# Nanobody mutations against the non-heme iron oxygenase ferredoxin subunit

The target was the non-heme iron oxygenase ferredoxin subunit from a Chloroflexaceae bacterium.

Target sequence: MSPVRVASVADVPEGSAHTVEVNGHTIVIVHAGGAFYALDNTCSHADASLGEGEVDSDEMTIECPLHGSLFSLETGKPRTLPAYEPVATYPVTIENGELFVEYSD

Starting nanobody, numbered sequentially along its chain: EVQLVESGGGLVEAGGSLRLSCVASGLTFGLSVMAWFRQVPGQEREFVSHIIWGVGYTYYADSVKGRFTISRDNAKNAMYLQMNELKPDDTAVYYCAAVRVVSGRLGLAEVYDFWGQGTQVTVSS

This is the structural model for those sequences.
């Protein structure tokens, strides 16, 4: 698994989410709590884009815009119903102002 | 290969202000993040604030938010911490830290590769 450049740090300010495609797979990059997180973009409960959901920098969650389930940015685990299953998370690195994700098929 | 030197510490009364400086020298190209940590004897280093180099995005620990301001001067390879409304609980050794490639959470001391020697800040009541 090799890191893939996914975005510039400048494109993802605190409190925002940025979606990218990596090898045909959509990932959301979230800047929250002074850190960067990468998760699968598709909500585990419904076909919805987490990247269109609200980021909560205090709770470190992103909300599914369709049913309101809150997912932990750190672990991908749902904290609230109706979602029961986690979404995948991926390591993020920063180098020379760029964001990289360690994505494996 | 990167040296960080802090300055500006001292003794101040509660409610007062101090400004810390950290100057980076050596092979400073490609530094991605610089940060301030602080440590009280017998405790682990506590994250205070960071600045993402280049874009200038900043982040603060809750305990200092609204009272401390991190800033930088790219031309001087310097980072500053303006500390206002100081409290006795802010008494600590303050460390400057830096890293080229971030692989982990920026609030964790183990993410940073380069460290200064520290500067003492003492806030009297």
């Amino acid at each position: 698994m090799s890191p893939v450049r996914v975005a510039s740090v400048a494109d993802v300010p605190e409190g925002s989410a940025h979606t990218v495609e990596v090898n045909g797979h959509t990932i959301v990059i979230v800047h929250a709590g002074g850190a960067f997180y990468a998760l699968d973009n598709t909500c585990s409960h419904a076909d919805a884009s987490l990247g269109e959901g609200e980021v909560d920098s205090d709770e470190m969650t992103i909300e599914c815009p369709l049913h309101g389930s809150l997912f932990s940015l750190e672990t991908g685990k749902p904290r609230t119903l109706p979602a029961y299953e986690p979404v995948a998370t991926y390591p993020v690195t920063i180098e020379n102002g760029e964001l990289f994700v360690e994505y494996s098929d | 290969e990167v040296q960080l030197v802090e300055s500006g510490g001292g003794l101040v009364e509660a409610g007062g202000s101090l400004r810390l400086s950290c100057v980076a020298s050596g092979l400073t190209f490609g530094l991605s993040v610089m940060a301030w940590f602080r440590q009280v004897p017998g405790q682990e280093r506590e994250f205070v604030s960071h600045i993402i180099w280049g874009v200038g995005y900043t982040y603060y620990a809750d305990s200092v938010k609204g009272r401390f301001t991190i800033s930088r001067d790219n031309a001087k390879n310097a980072m500053y911490l303006q500390m206002n409304e100081l409290k006795p609980d802010d008494t600590a050794v303050y460390y400057c830290a830096a890293v080229r490639v971030v692989s982990g959470r920026l609030g964790l001391a183990e993410v940073y590769d380069f460290w200064g020697q520290g500067t003492q800040v003492t806030v009297s009541s």

All structures and binding effects described here were predicted, and experiments might show something different.

## The CDR3 contact with target Glu74

The first variant, R105Q, replaced a CDR3 arginine that lay against target Glu74 and formed a salt bridge with it. Computed binding was essentially unchanged. Gln105 made a hydrogen bond to the same glutamate, suggesting that a neutral polar contact could stand in for the charge pair. The starting design remained the reference, the best design so far against which each variant was compared.

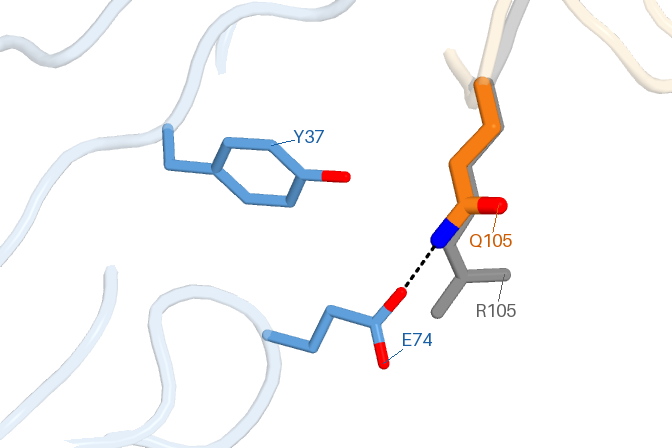
R105Q beside target Tyr37 and Glu74, with the old side chain in gray, the new one in orange and target residues in blue. Only one of the repeated predictions is pictured each time, with dashes for its possible hydrogen bonds; the text follows the consensus of the predictions, so the two can differ.

## CDR2 and CDR3 around target Val9, Gly34 and Thr93

G30N+Y57I altered CDR1 Gly30, which only grazed target Asn96, and CDR2 Tyr57, which rested on target Val9, Ala10, Pro13 and His31 and hydrogen-bonded to the Ala10 backbone. Computed binding went down, and the pair was discarded. The nanobody could not be placed reliably on the target. Loss of the ring from a largely nonpolar patch was a plausible cause, although the effects of the two mutations could not be separated.

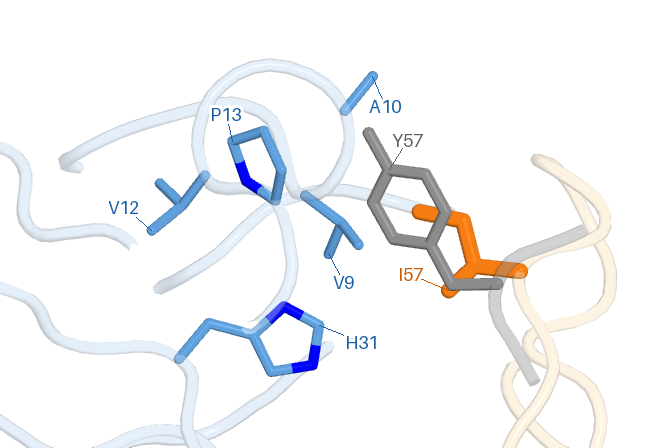
Y57I with target Val9, Ala10, Val12, Pro13 and His31.

Y57W exchanged the same tyrosine, with its ring contacts and hydrogen bond, for tryptophan. This raised computed binding, and the variant became the reference. Trp57 lost the hydrogen bond but kept the other contacts and also reached target Val12, while binder Val55 took over from Ile52 against target Val9. The broader indole probably covered the patch well enough to outweigh the missing hydroxyl.

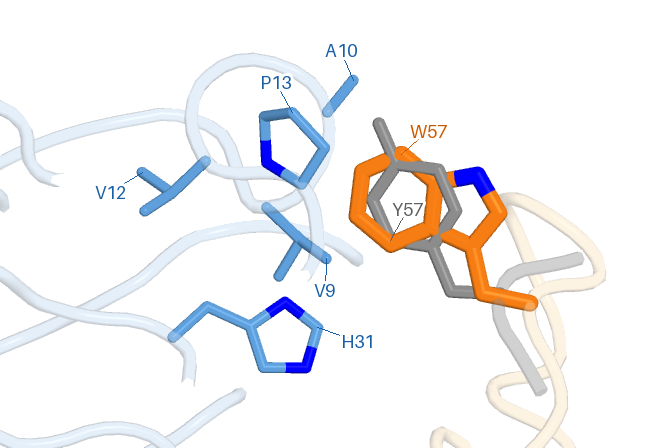
Y57W among target Val9, Ala10, Val12, Pro13 and His31.

In G54S+S103E, the mutations fell on CDR2 Gly54, which had no stable target contact, and CDR3 Ser103, which brushed target Thr93. Computed binding went up, and both were carried forward. Glu103 settled against Thr93, Ser54 lightly touched target Val9 and Gly97, and binder Arg105 gained contacts with target Ala35 and Tyr37. Closer CDR3 packing or a less flexible CDR2 may have helped, but neither mutation could be credited alone.

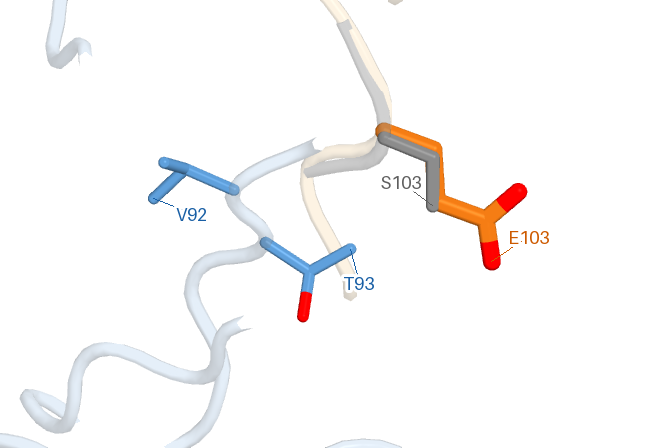
S103E next to target Val92 and Thr93.

V55H+L106M changed binder Val55, which sat against target Val9 and Ala10, and Leu106, which was in marginal contact with target Gly34. Computed binding fell sharply, so the reference stood. His55 retained only Ala10, and binder Arg105 lost target Ala35 and Tyr37. Met106 reached target Phe36 and Ile94, and binder Ser32 hydrogen-bonded to the backbone of target Asn96, but these additions evidently did not compensate.

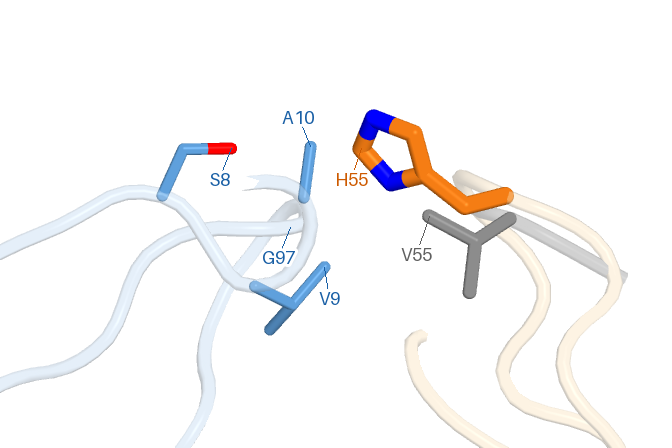
V55H with target Ser8, Val9, Ala10 and Gly97.

V55H was then made alone, again replacing the valine that faced target Val9 and Ala10. The drop in computed binding was again large, and no dependable bound structure emerged. The histidine was therefore sufficient for a severe loss without L106M. Its larger, more polar ring probably fitted poorly where a compact aliphatic group had met small nonpolar residues.

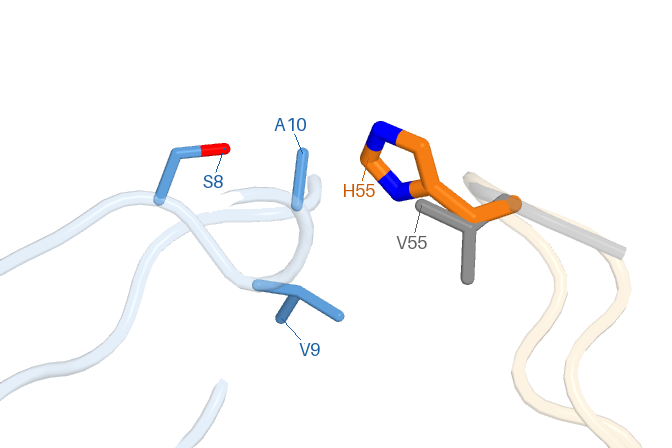
V55H alone, near target Ser8, Val9 and Ala10.

Y59K+L106D placed charges at binder Tyr59, which lay over target Gly33 and Gly34, and at Leu106, which skimmed Gly34. Computed binding went down steeply, and the variant was dropped. Its position on the target was uncertain. Glycines expose flat backbone on which a ring can rest, so losing that ring may have been costly, as may putting aspartate near nonpolar surface.

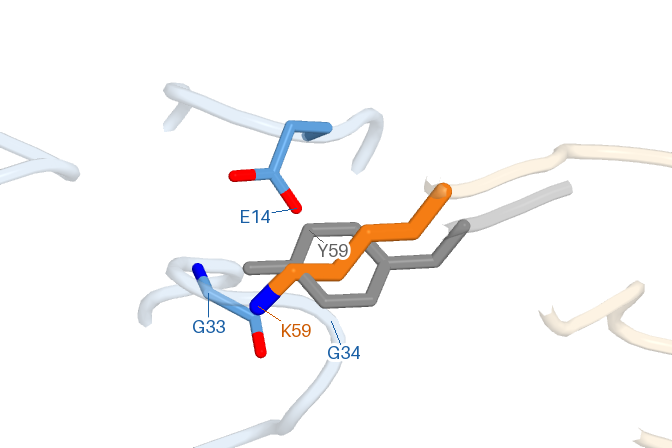
Y59K beside target Glu14, Gly33 and Gly34.

## The target's Val92–Glu95 strand and neighbouring surfaces

V102T+E103Y modified adjacent CDR3 residues: Val102, which contacted target Ile94 and shared a backbone hydrogen bond with it, and Glu103, which leaned on target Thr93. Computed binding held about level, and the reference was retained. Thr102 preserved both interactions with Ile94, while Tyr103 touched target Pro91 and Thr93 and hydrogen-bonded to target Glu102. Binder Gly104 gained backbone hydrogen bonds to target Phe36 and Val92, and binder Ser32 bonded to the target Asn96 backbone, although binder Arg105 left target Ala35. The contacts did not explain why this richer interface brought no benefit.

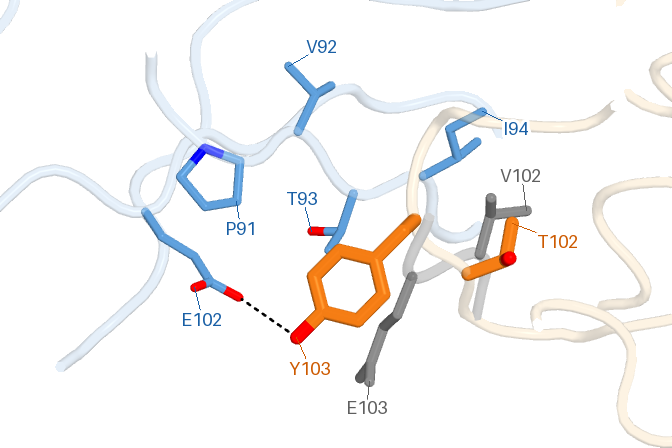
V102T+E103Y along target Pro91, Val92, Thr93, Ile94 and Glu102.

Y59I substituted a branched aliphatic side chain for the ring covering target Gly33 and Gly34. A large fall in computed binding followed, with no trustworthy model of the complex, and tyrosine was kept. Hydrophobicity alone seemed insufficient here, perhaps because isoleucine offers no flat face to the glycine backbone.

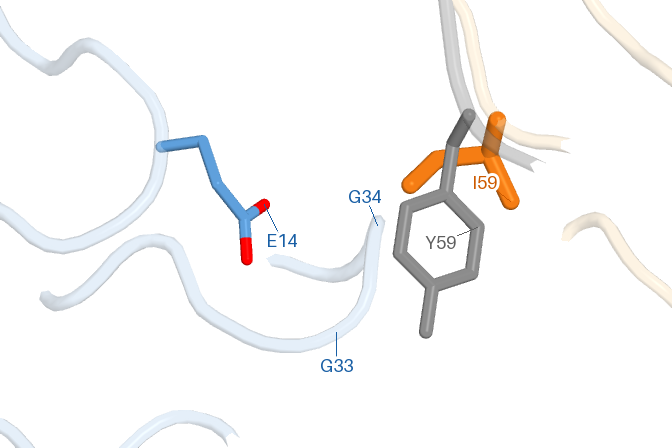
Y59I with target Glu14, Gly33 and Gly34.

R100H replaced a CDR3 arginine that made only glancing contact with target Ile94 and Glu95. Computed binding scarcely moved, and the mutation was not adopted. His100 touched the same residues just as lightly, consistent with a peripheral position that contributed little through its charge.

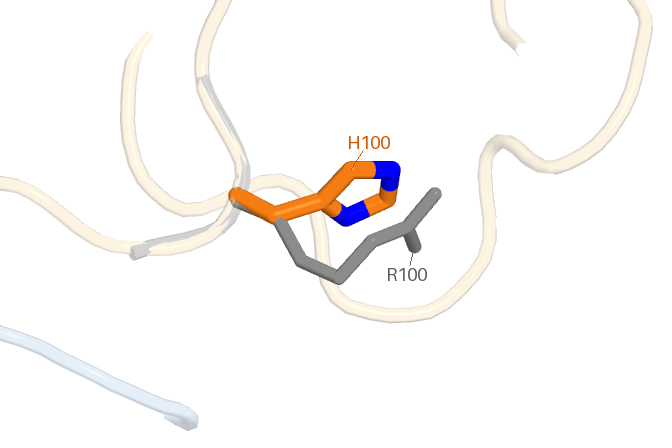
R100H, with no target residue near enough to be drawn.

W57Y returned tyrosine to the site where tryptophan spanned target Val9, Ala10, Val12, Pro13 and His31, now in a binder carrying Ser54 and Glu103. Computed binding dropped far below that of the reference. Tyr57 recovered its hydrogen bond to the Ala10 backbone but packed against only Val9 and Pro13. Binder Ile52 replaced Val55 against target Val9, and binder Arg105 lost target Ala35 and Tyr37. The exchange thus favored tryptophan in both directions, supporting the inference that broad coverage mattered more than the hydrogen bond.

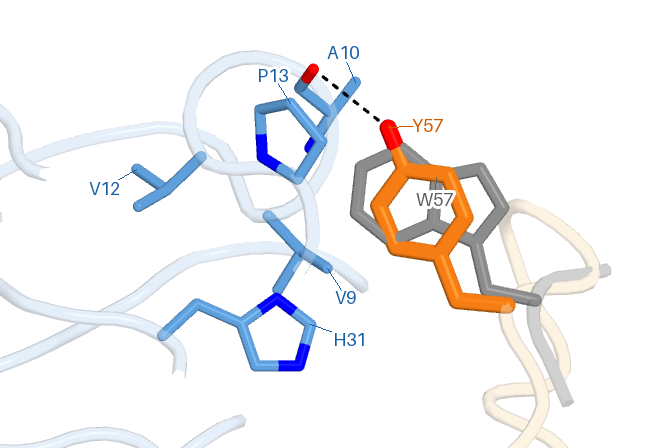
W57Y among target Val9, Ala10, Val12, Pro13 and His31.

V101A shortened the CDR3 valine that rested against target Glu95. It lowered computed binding and was set aside. Ala101 still met Glu95, and the hydrogen bonds from binder Ser32 and Gly104 to the target backbone appeared again, but binder Glu103 and Arg105 lost target Thr93 and Ala35, respectively. Valine's bulk may have supported the loop or buried more surface, though the mixed contact changes left the cause unclear.

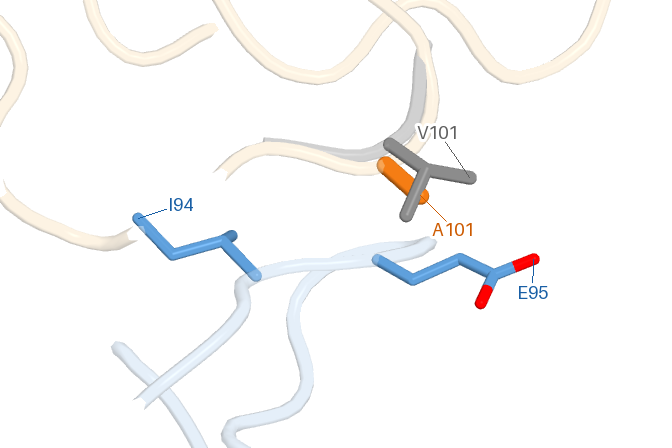
V101A next to target Ile94 and Glu95.

S32G+S54Y replaced two lightly engaged binder serines, Ser32 near target Ile94, Glu95 and Asn96, and Ser54 near target Val9 and Gly97. Computed binding went down by a wide margin, so both serines stayed. Tyr54 lay against Asn96 and Gly97, Gly32 had no persistent contact, and binder Arg105 lost target Ala35. The glycine may have loosened CDR1, or the tyrosine may have crowded the target loop; neither was tested separately.

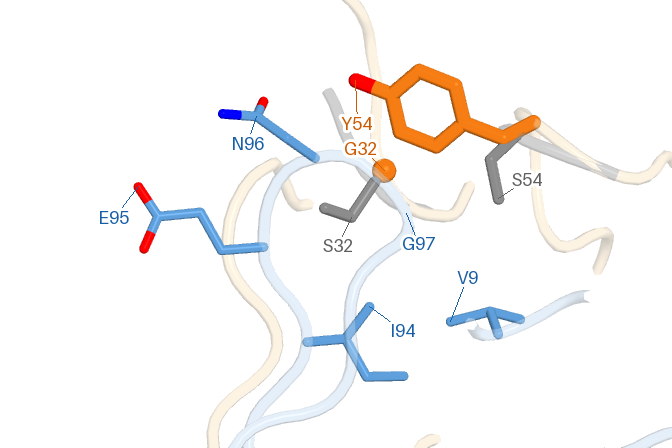
S32G+S54Y with target Val9, Ile94, Glu95, Asn96 and Gly97.

## Contacts at the target's Gly33–Gly34 loop and Ile94

Y59F removed only the hydroxyl from the ring lying over target Gly33 and Gly34. There was no appreciable change in computed binding, and the reference kept its tyrosine. Phe59 covered both glycines as before. Taken with Y59I, this pointed to the aromatic ring as the useful feature.

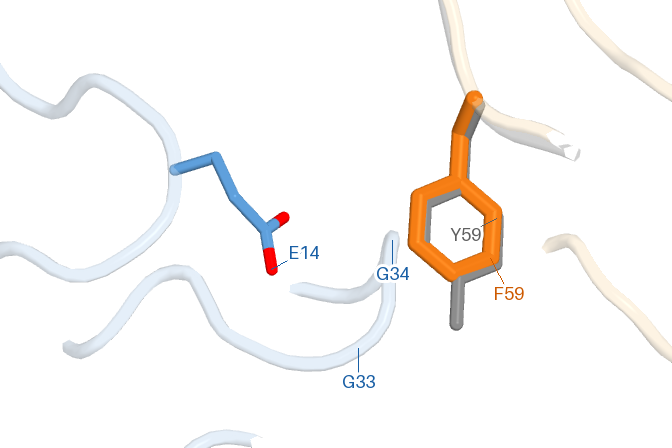
Y59F beside target Glu14, Gly33 and Gly34.

V102A trimmed the CDR3 valine that both packed against target Ile94 and paired with its backbone. Computed binding rose, making this variant the new reference. Ala102 gave up the packing but kept the backbone hydrogen bond. Binder Gly104 gained a backbone bond to target Phe36, binder Ser32 bonded to the target Asn96 backbone, and binder Val101 reached target Thr93. Meanwhile, binder Glu103 left Thr93, and binder Arg105 lost target Ala35 and the salt bridge to target Glu74. The smaller side chain may have let CDR3 sit more comfortably along the strand. Similar hydrogen bonds had appeared without benefit in V102T+E103Y and V101A, however, so they could not by themselves explain the gain.

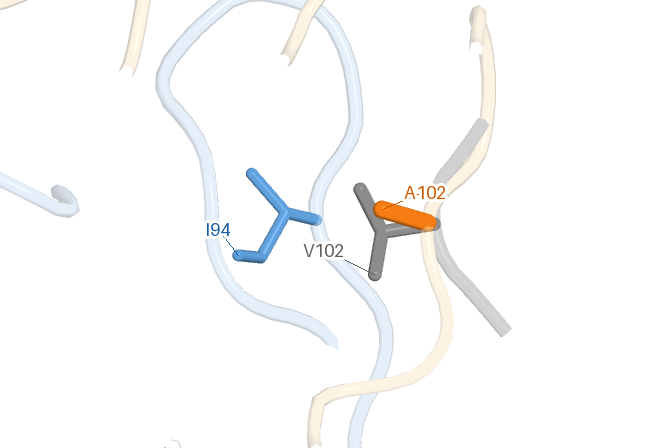
V102A next to target Ile94.

Y59L put leucine in place of the tyrosine, which in this reference contacted target Glu14 as well as Gly33 and Gly34. Computed binding declined steeply, and the mutation was rejected. Leu59 still touched both glycines but no longer reached Glu14. As with isoleucine, an aliphatic side chain apparently could not reproduce the fit of a flat ring.

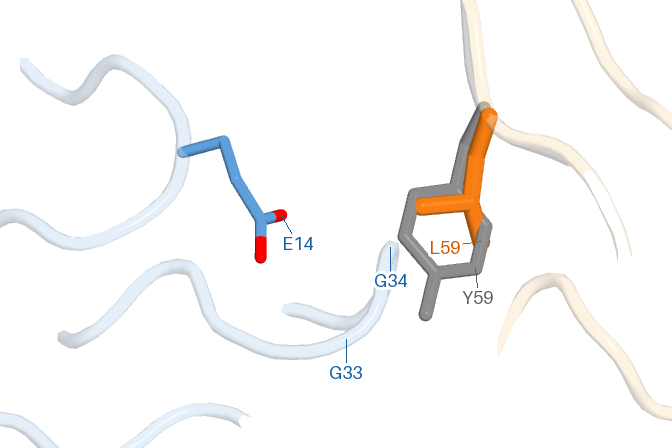
Y59L with target Glu14, Gly33 and Gly34.

## The interface as a whole

The best design overall was Y57W+G54S+S103E+V102A. Its computed binding was far above that of the starting nanobody, and its interface was predicted with confidence.

Final sequence: EVQLVESGGGLVEAGGSLRLSCVASGLTFGLSVMAWFRQVPGQEREFVSHIIWSVGWTYYADSVKGRFTISRDNAKNAMYLQMNELKPDDTAVYYCAAVRVAEGRLGLAEVYDFWGQGTQVTVSS

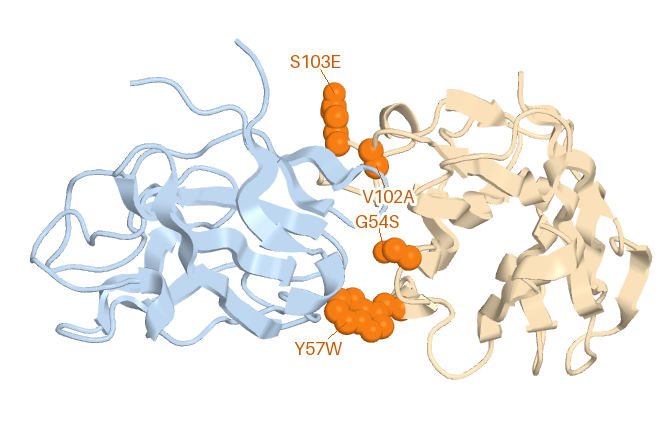
The whole final complex, with the target in pale blue, the binder in pale orange and side chains that differ from the start as orange spheres.

In CDR2, the predictions favored side chains shaped to the target's surface: tryptophan at binder position 57 across target Val9, Ala10, Val12, Pro13 and His31, a compact valine at 55 beside it, and tyrosine or phenylalanine at 59 over target Gly33 and Gly34. Binder His50 and Ile52 also made contact but were never varied.

In CDR3, they favored valine at 101 and a small alanine at 102, in a loop whose backbone paired with target Ile94, Val92 and Phe36. Binder Ser54 and Glu103 were supported only as a pair, and positive charge appeared dispensable at either 100 or 105. The predictions argued against a smaller residue than tryptophan at 57, histidine at 55, non-aromatic residues at 59, alanine at 101, and glycine at 32 combined with tyrosine at 54.